# Side-chain swaps in a minibinder against a Methanobrevibacter protein

The target was the plant O-methyltransferase dimerisation domain-containing protein from Methanobrevibacter.

Target sequence, possibly a single domain of the protein: MDEEKANLIAYVKSGKNRLKVLEIIKKHKKLVFASDIADEVGIRVNHMGTLLRELAEKGLLNNPNPSNKRQKLYQISEKGKEILNYFKE

Starting minibinder sequence: SNLYEGKFKRPEDREIYRRVISRVKSKLKKLGIEFTKKDQKEAYKQIKRVMPFLRESVRNNPKEGETFIETLANSIVDSIKDQ

In silico complex, binder last:
Amino acid sequence: MDEEKANLIAYVKSGKNRLKVLEIIKKHKKLVFASDIADEVGIRVNHMGTLLRELAEKGLLNNPNPSNKRQKLYQISEKGKEILNYFKE
Amino acid sequence: SNLYEGKFKRPEDREIYRRVISRVKSKLKKLGIEFTKKDQKEAYKQIKRVMPFLRESVRNNPKEGETFIETLANSIVDSIKDQ
Repeated sequence: MDEEKANLIAYVKSGKNRLKVLEIIKKHKKLVFASDIADEVGIRVNHMGTLLRELAEKGLLNNPNPSNKRQKLYQISEKGKEILNYFKE
Repeated sequence: SNLYEGKFKRPEDREIYRRVISRVKSKLKKLGIEFTKKDQKEAYKQIKRVMPFLRESVRNNPKEGETFIETLANSIVDSIKDQ
């Protein structure tokens, strides 16, 4: 396992809801807003928005409309899928 | 065929829709997967939901618009592959 992957696994494991959010987004198989999944995760939309941005900054999510500061869309990235495979049992 | 193209009233949206569908068809052909009527409905649903944001990206930032089209096409293909 390379060092970048190990660091991302540790990052995902150490944060509340990080793994859960990645799993839920992967399950949707479509582009989502924070508001689409906030209730399912059990956190407020503002908190979800922060979490999604942080995951995207780590390369675990794609944000295809970065110029839109208010209505960001996200999907699981190829790296995010790779990290999720580590947690699959 | 573009069964749902007429559901978009703006000519600009129809053009964007065609661009996304062209990418989806190309990707499915490479995978050897049929693009069924059910799949076309799913593609339409995904495109319709994000069209206002996709249009904004295409208008205001053409490189972002191209990335958005590619990302959306990949989402649609992923949805079809997992059925």

Every structure and effect below came from computational prediction, and nothing was measured in a laboratory.

## 1. Ser75Tyr

The swap Ser75Tyr, in binder helix 3, gave a large predicted loss against the starting design, which remained the parent sequence. Serine had only grazed target Lys29, Lys30, Leu31 and Gln75. Tyrosine pressed against both lysines, and binder Arg49 settled against target Lys30. However, binder Leu72 lost its contact with target Leu31, and binder Ser79 and Asp82 lost contacts with target Lys29. The bulky ring may have propped this part of the helix away from the target.

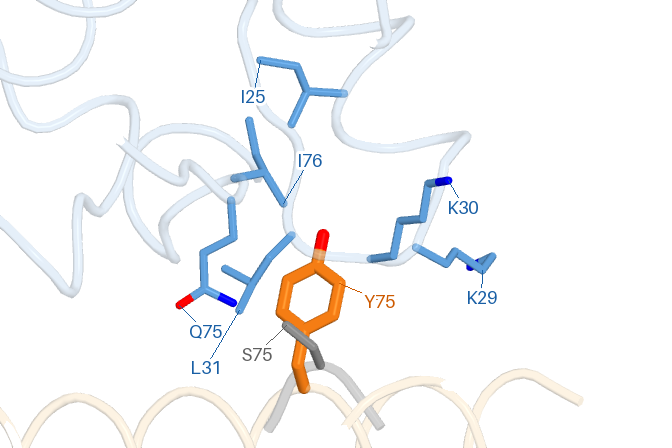
Ser75Tyr near target Lys29, Lys30, Leu31 and Gln75, with the old side chain in gray, the new one in orange and target residues in blue. In every panel, a dashed line is a polar contact in that particular model; the text counts only contacts that most of the models share.

## 2. Ser26Arg

Ser26Arg, in helix 1, left the ranking essentially unchanged and was not kept. Neither side chain made a lasting contact with the target, which probably explains the indifference. A hydrogen bond from binder Ser79 to the backbone of target Lys29 disappeared at no evident cost.

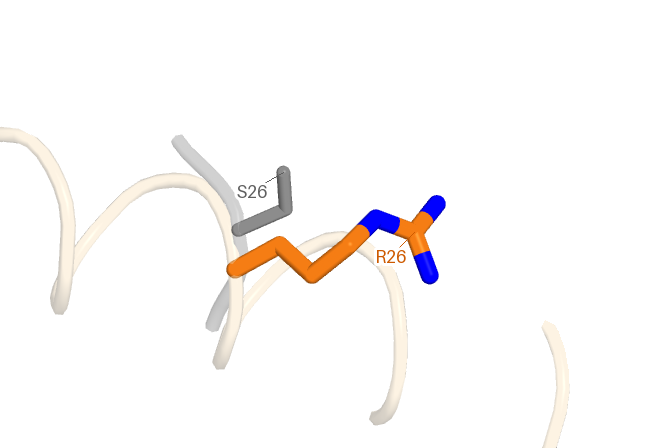
Ser26Arg, with no target residue near enough to be drawn.

## 3. Glu64Phe and Ser75Gln

The candidate combining Glu64Phe and Ser75Gln, both in helix 3, ranked lower than the parent sequence and was dropped. Glu64 had lain along target loop residues Asn65, Pro66 and Ser67, hydrogen-bonding to the backbone and side chain of Ser67. Phenylalanine still touched Pro66 and Ser67 but could not form those bonds.

The new glutamine met target Lys29 and Lys30 and hydrogen-bonded to target Gln75, while binder Leu72, Ser79 and Asp82 lost the same contacts as in candidate 1. Lost polar bonds, crowding at binder position 75, or both could have been responsible.

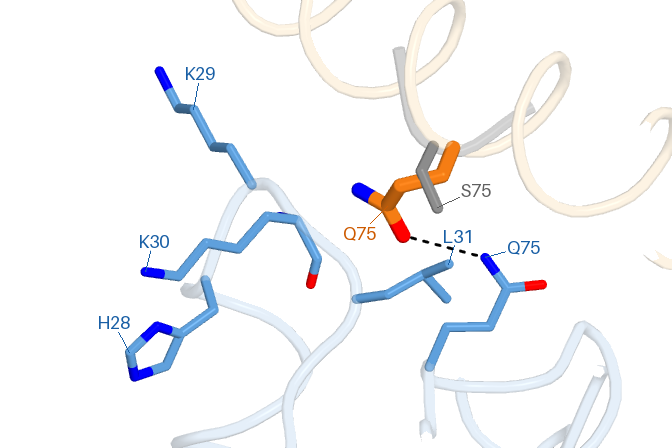
Ser75Gln beside target His28, Lys29, Lys30, Leu31 and Gln75.

## 4. Glu56Arg

Glu56Arg, in helix 2, was computed to be favorable, and this candidate became the parent sequence. Glutamate had hydrogen-bonded to target Asn68, whereas arginine only brushed that residue. The contacts did not explain the gain, although the reversal of charge may have mattered in a less direct way.

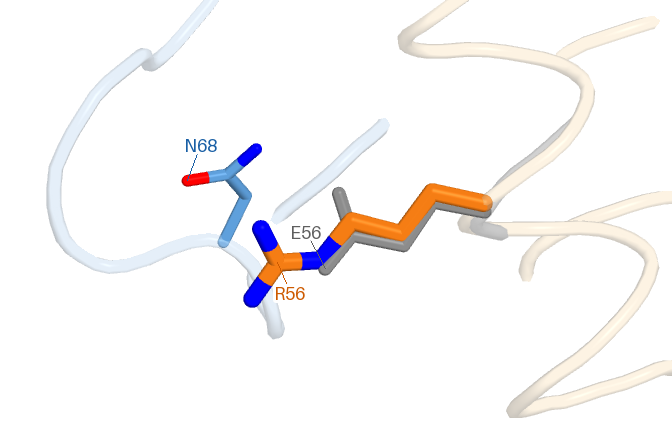
Glu56Arg next to target Asn68.

## 5. Phe53Met and Glu64Asn

With Phe53Met in helix 2 and Glu64Asn in helix 3, the candidate came out far behind in the prediction and was discarded. In the parent sequence, Phe53 rested against target Phe33 and Gln71, and Glu64 was bonded to target Ser67. The candidate could not be placed reliably on the target, so its contacts were unknown. Methionine lacks an aromatic face to offer Phe33, and asparagine is shorter than glutamate and uncharged, so either swap could have contributed.

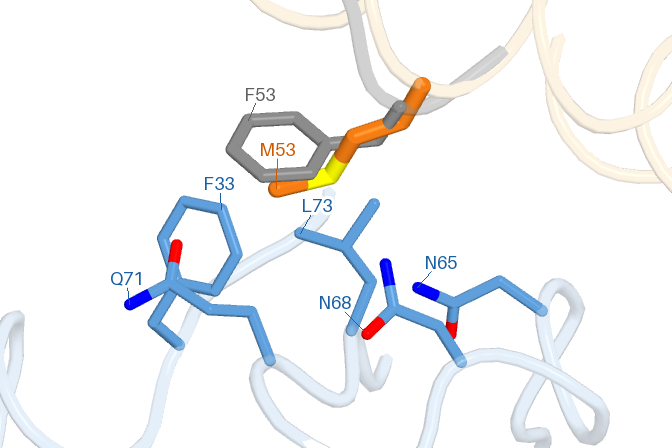
Phe53Met among target Phe33, Asn65, Asn68, Gln71 and Leu73.

## 6. Asp82Ser

Asp82Ser, near the end of helix 3, was neutral in the prediction and was not adopted. Aspartate and serine both leaned on target Lys29. A negative charge at this binder position therefore seemed dispensable, despite the neighboring lysine.

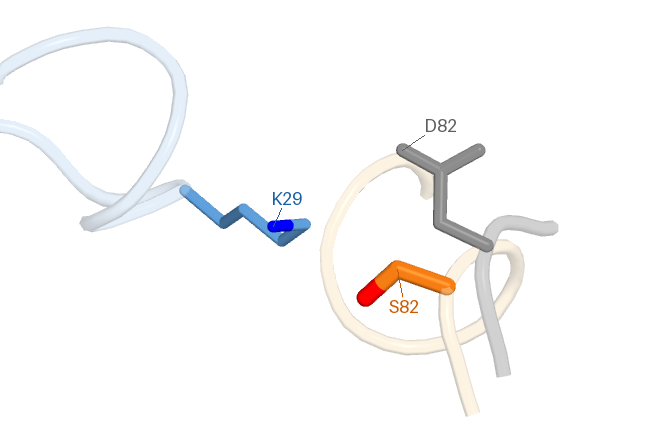
Asp82Ser beside target Lys29.

## 7. Asp82Asn

The Asp82Asn candidate ranked about level with the parent sequence, which was retained. Asparagine kept the contact with target Lys29 and added a hydrogen bond to it through the binder backbone. The extra bond brought no clear benefit, perhaps because polar groups near a chain end can be satisfied as easily by water.

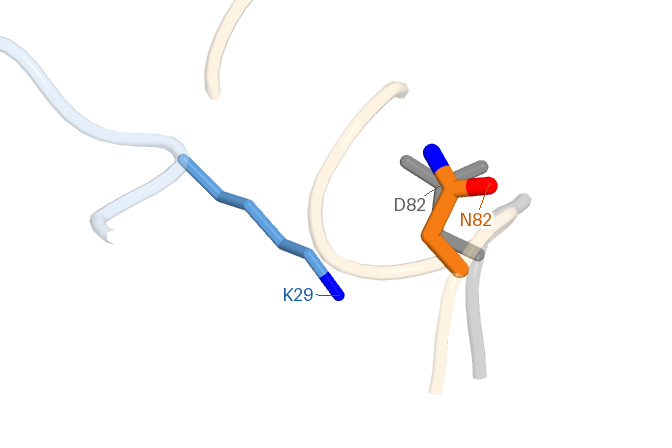
Asp82Asn beside target Lys29.

## 8. Thr71Leu

Thr71Leu, in helix 3, was predicted to boost binding and joined Glu56Arg in the parent sequence. Threonine had sat against target Pro64 and Gln75. Leucine kept the proline contact and reached target Asn62, while its backbone hydrogen-bonded to target Gln75. Binder Ser79 gave up its bond to the backbone of target Lys29. The longer, nonpolar side chain probably covered the proline ring and the adjoining loop more fully than threonine could.

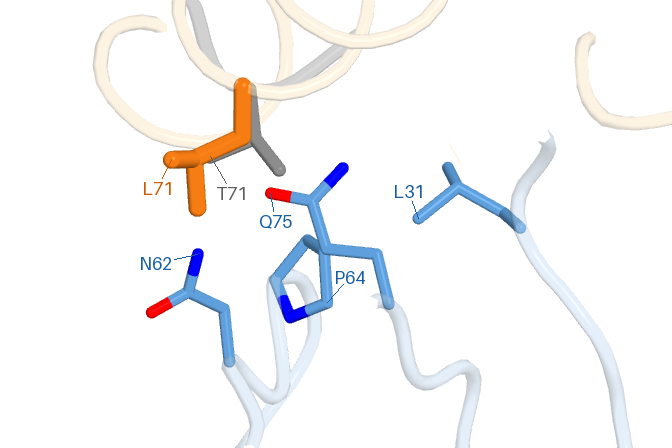
Thr71Leu with target Leu31, Asn62, Pro64 and Gln75.

## 9. Ser75Tyr and Ser79Asp

Pairing Ser75Tyr with Ser79Asp in helix 3 was computed to be strongly unfavorable, and neither swap was kept. Ser75 had hydrogen-bonded to the backbone of target Lys29. Tyrosine bonded to the backbones of target Lys29 and Lys30 and lay against them and Leu31. Asp79 formed a salt bridge with Lys29, which Ser79 had scarcely reached.

Elsewhere, binder Leu71 lost its backbone bond to target Gln75, and binder Asp82 no longer rested on target Lys29. Tyrosine was the likelier cause, having produced a large loss alone in candidate 1. Its added contacts may have come at the expense of how the helix was seated.

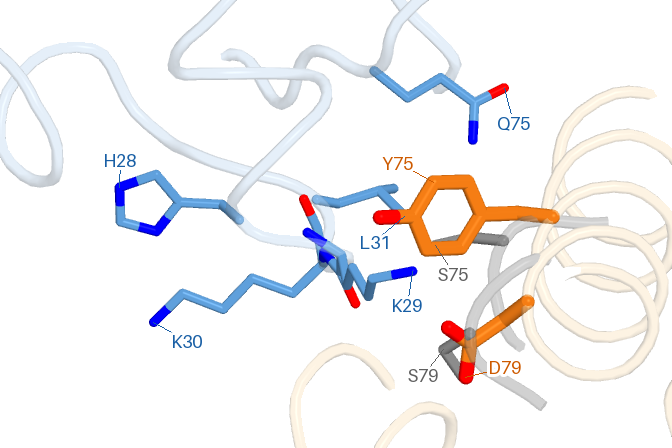
Ser75Tyr and Ser79Asp near target His28, Lys29, Lys30, Leu31 and Gln75.

## 10. Val50Ala

Val50Ala, in helix 2, brought a predicted loss and was set aside. Valine had nestled against target Leu73, whereas alanine made only a glancing contact with target Leu31. Binder Ser79 regained its bond to the backbone of target Lys29, but this did not compensate. Removing valine's methyl groups probably left a gap in a closely fitted hydrophobic patch.

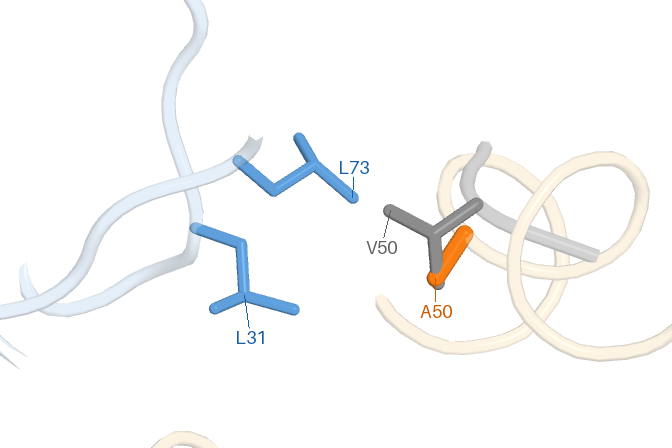
Val50Ala facing target Leu31 and Leu73.

## 11. Arg49Tyr and Ser79Ala

Arg49Tyr in helix 2 and Ser79Ala in helix 3 together came out ahead in the prediction, and both entered the parent sequence. Arg49 had formed a salt bridge with target Asp36 and a hydrogen bond to the backbone of target Leu31, but it also held a positive charge close to target Lys30. Tyrosine engaged Asp36 through a hydrogen bond and lay against target Phe33. Alanine at binder position 79, like serine, hardly touched target Lys29.

Binder Gln46 gained a contact with target Lys30 and a bond to the backbone of Lys29, while binder Ser75 lost its own bond to that backbone. Relief of charge repulsion and the new aromatic contact offered a plausible explanation, but neither swap was tested alone.

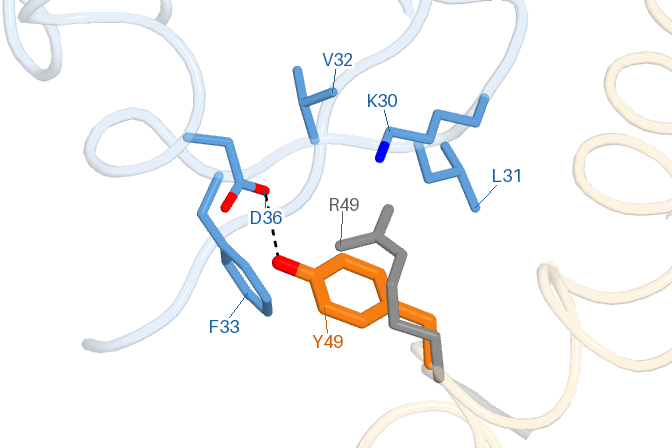
Arg49Tyr among target Lys30, Leu31, Val32, Phe33 and Asp36.

## 12. Phe68Asp

Phe68Asp, in helix 3, was predicted to diminish binding sharply and was rejected. The phenylalanine ring had been cradled by target Leu31, Pro64, Asn65 and Leu73. No dependable arrangement of the complex emerged with aspartate. A short, charged side chain presumably could neither cover this largely nonpolar surface nor shed its surrounding water cheaply.

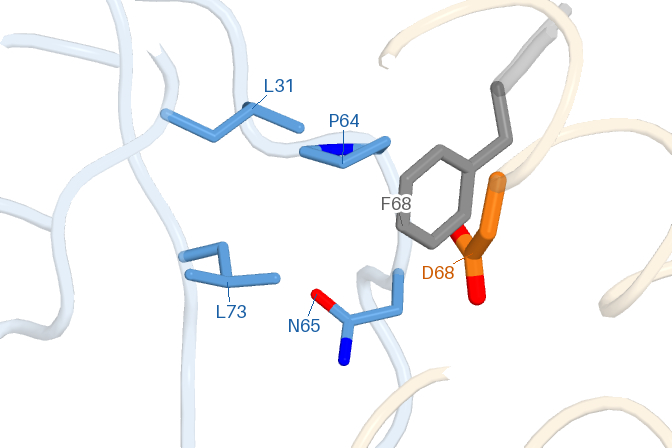
Phe68Asp with target Leu31, Pro64, Asn65 and Leu73.

## 13. Leu72Lys

The helix 3 swap Leu72Lys ranked far lower, leaving the parent sequence as it was. Leucine had made a hydrophobic contact with target Leu31, and with lysine the binder's position on the target became uncertain. The swap may have put a charge into a nonpolar contact, close to the already positive target Lys30. It could also have disturbed the binder's own helix packing.

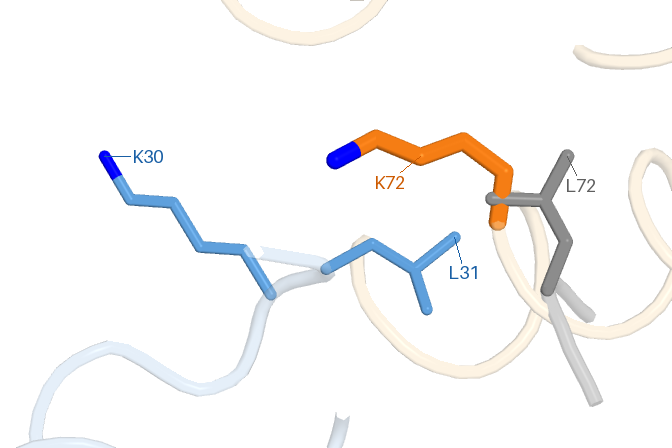
Leu72Lys near target Lys30 and Leu31.

## 14. Val50Met

Val50Met, in helix 2, produced a large predicted loss and was not carried forward. In this parent sequence, valine touched both target Leu31 and Leu73. The methionine candidate yielded no trustworthy complex from which to read contacts. Because alanine had also ranked lower, the site appeared to select for size and shape as well as hydrophobicity, with methionine probably too long for the space.

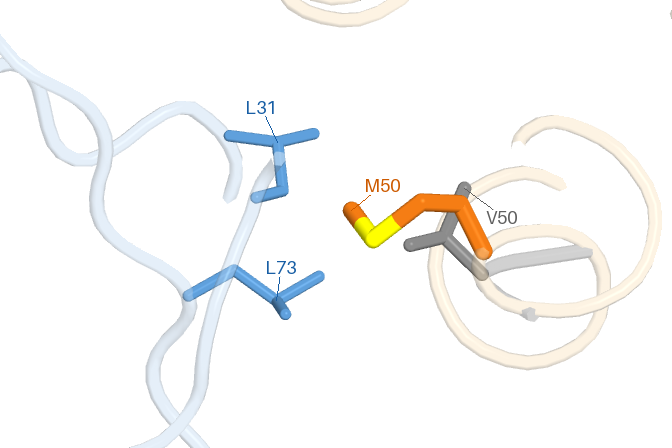
Val50Met, laid onto the pose of the parent sequence, beside target Leu31 and Leu73.

## 15. Asp82Val

Asp82Val, in helix 3, made no appreciable difference to the prediction, and aspartate was retained. In this parent sequence, Asp82 both touched target Lys29 and formed a salt bridge with it. Valine preserved the contact without the charge pairing. Together with the serine and asparagine candidates, this suggested that the salt bridge contributed little.

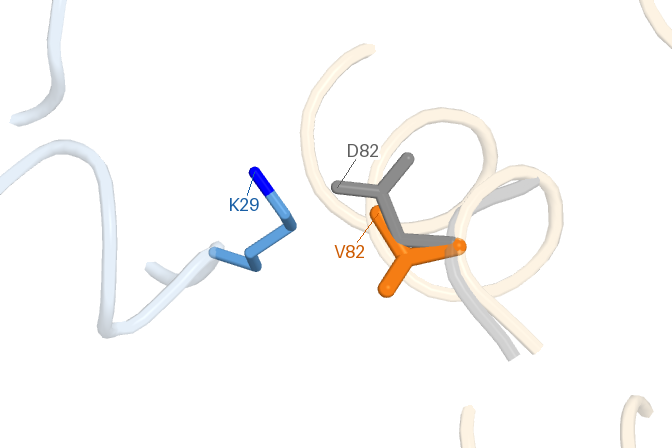
Asp82Val beside target Lys29.

## 16. Phe68Gln

Phe68Gln, in helix 3, was computed to be highly unfavorable and was discarded. Glutamine kept phenylalanine's contacts with target Pro64 and Asn65 but not those with Leu31 and Leu73. Binder Phe53 also lost touch with target Leu73, although binder Tyr49 gained a close contact with target Asp36. Since a neutral polar residue and aspartate had both caused large losses, the ring's coverage of the target leucines was probably what mattered.

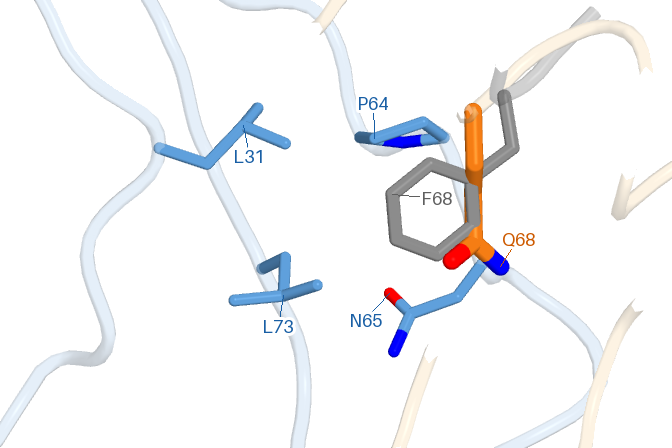
Phe68Gln with target Leu31, Pro64, Asn65 and Leu73.

## Final design

The best design was candidate 11, carrying Arg49Tyr, Glu56Arg, Thr71Leu and Ser79Ala. It ranked far higher than the starting design, and its interface was predicted with confidence.

Final sequence: SNLYEGKFKRPEDREIYRRVISRVKSKLKKLGIEFTKKDQKEAYKQIKYVMPFLRRSVRNNPKEGETFIELLANSIVDAIKDQ

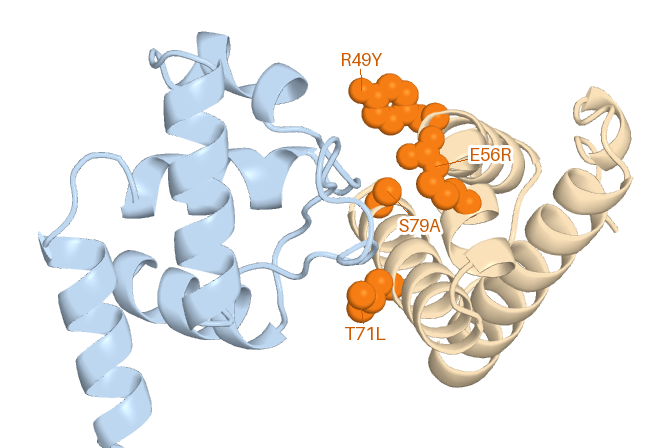
The whole final complex, with the target in pale blue, the binder in pale orange and the side chains that differ from the start as orange spheres.

## What the predictions favored

The predictions favored a closely fitted hydrophobic center, built from binder helices 2 and 3, over target Leu31, Phe33, Pro64 and Leu73. On the binder, this meant a large nonpolar ring at position 68, a compact valine at 50, and leucines at 71 and 72. Binder Phe53 and Tyr49 added aromatic contacts with target Phe33, and Tyr49 also bonded to target Asp36, although these positions were changed only in paired swaps.

Around the center, the best design kept a small serine at position 75 and polar contacts from binder Gln46 to the target Lys29 backbone, Glu64 to target Ser67, and Asp78 to target Lys81. Gln46 and Asp78 were never varied, and Glu64 never alone. Arginine was preferred to glutamate at binder position 56 for unclear reasons, while positions 26 and 82 tolerated every swap tried.

The predictions disfavored polar or charged residues at binder position 68, lysine at 72, a smaller or longer side chain at 50, and bulk at 75. Extra hydrogen bonds or salt bridges around target Lys29 were no reliable route to stronger predicted binding, which depended more consistently on preserving the nonpolar fit.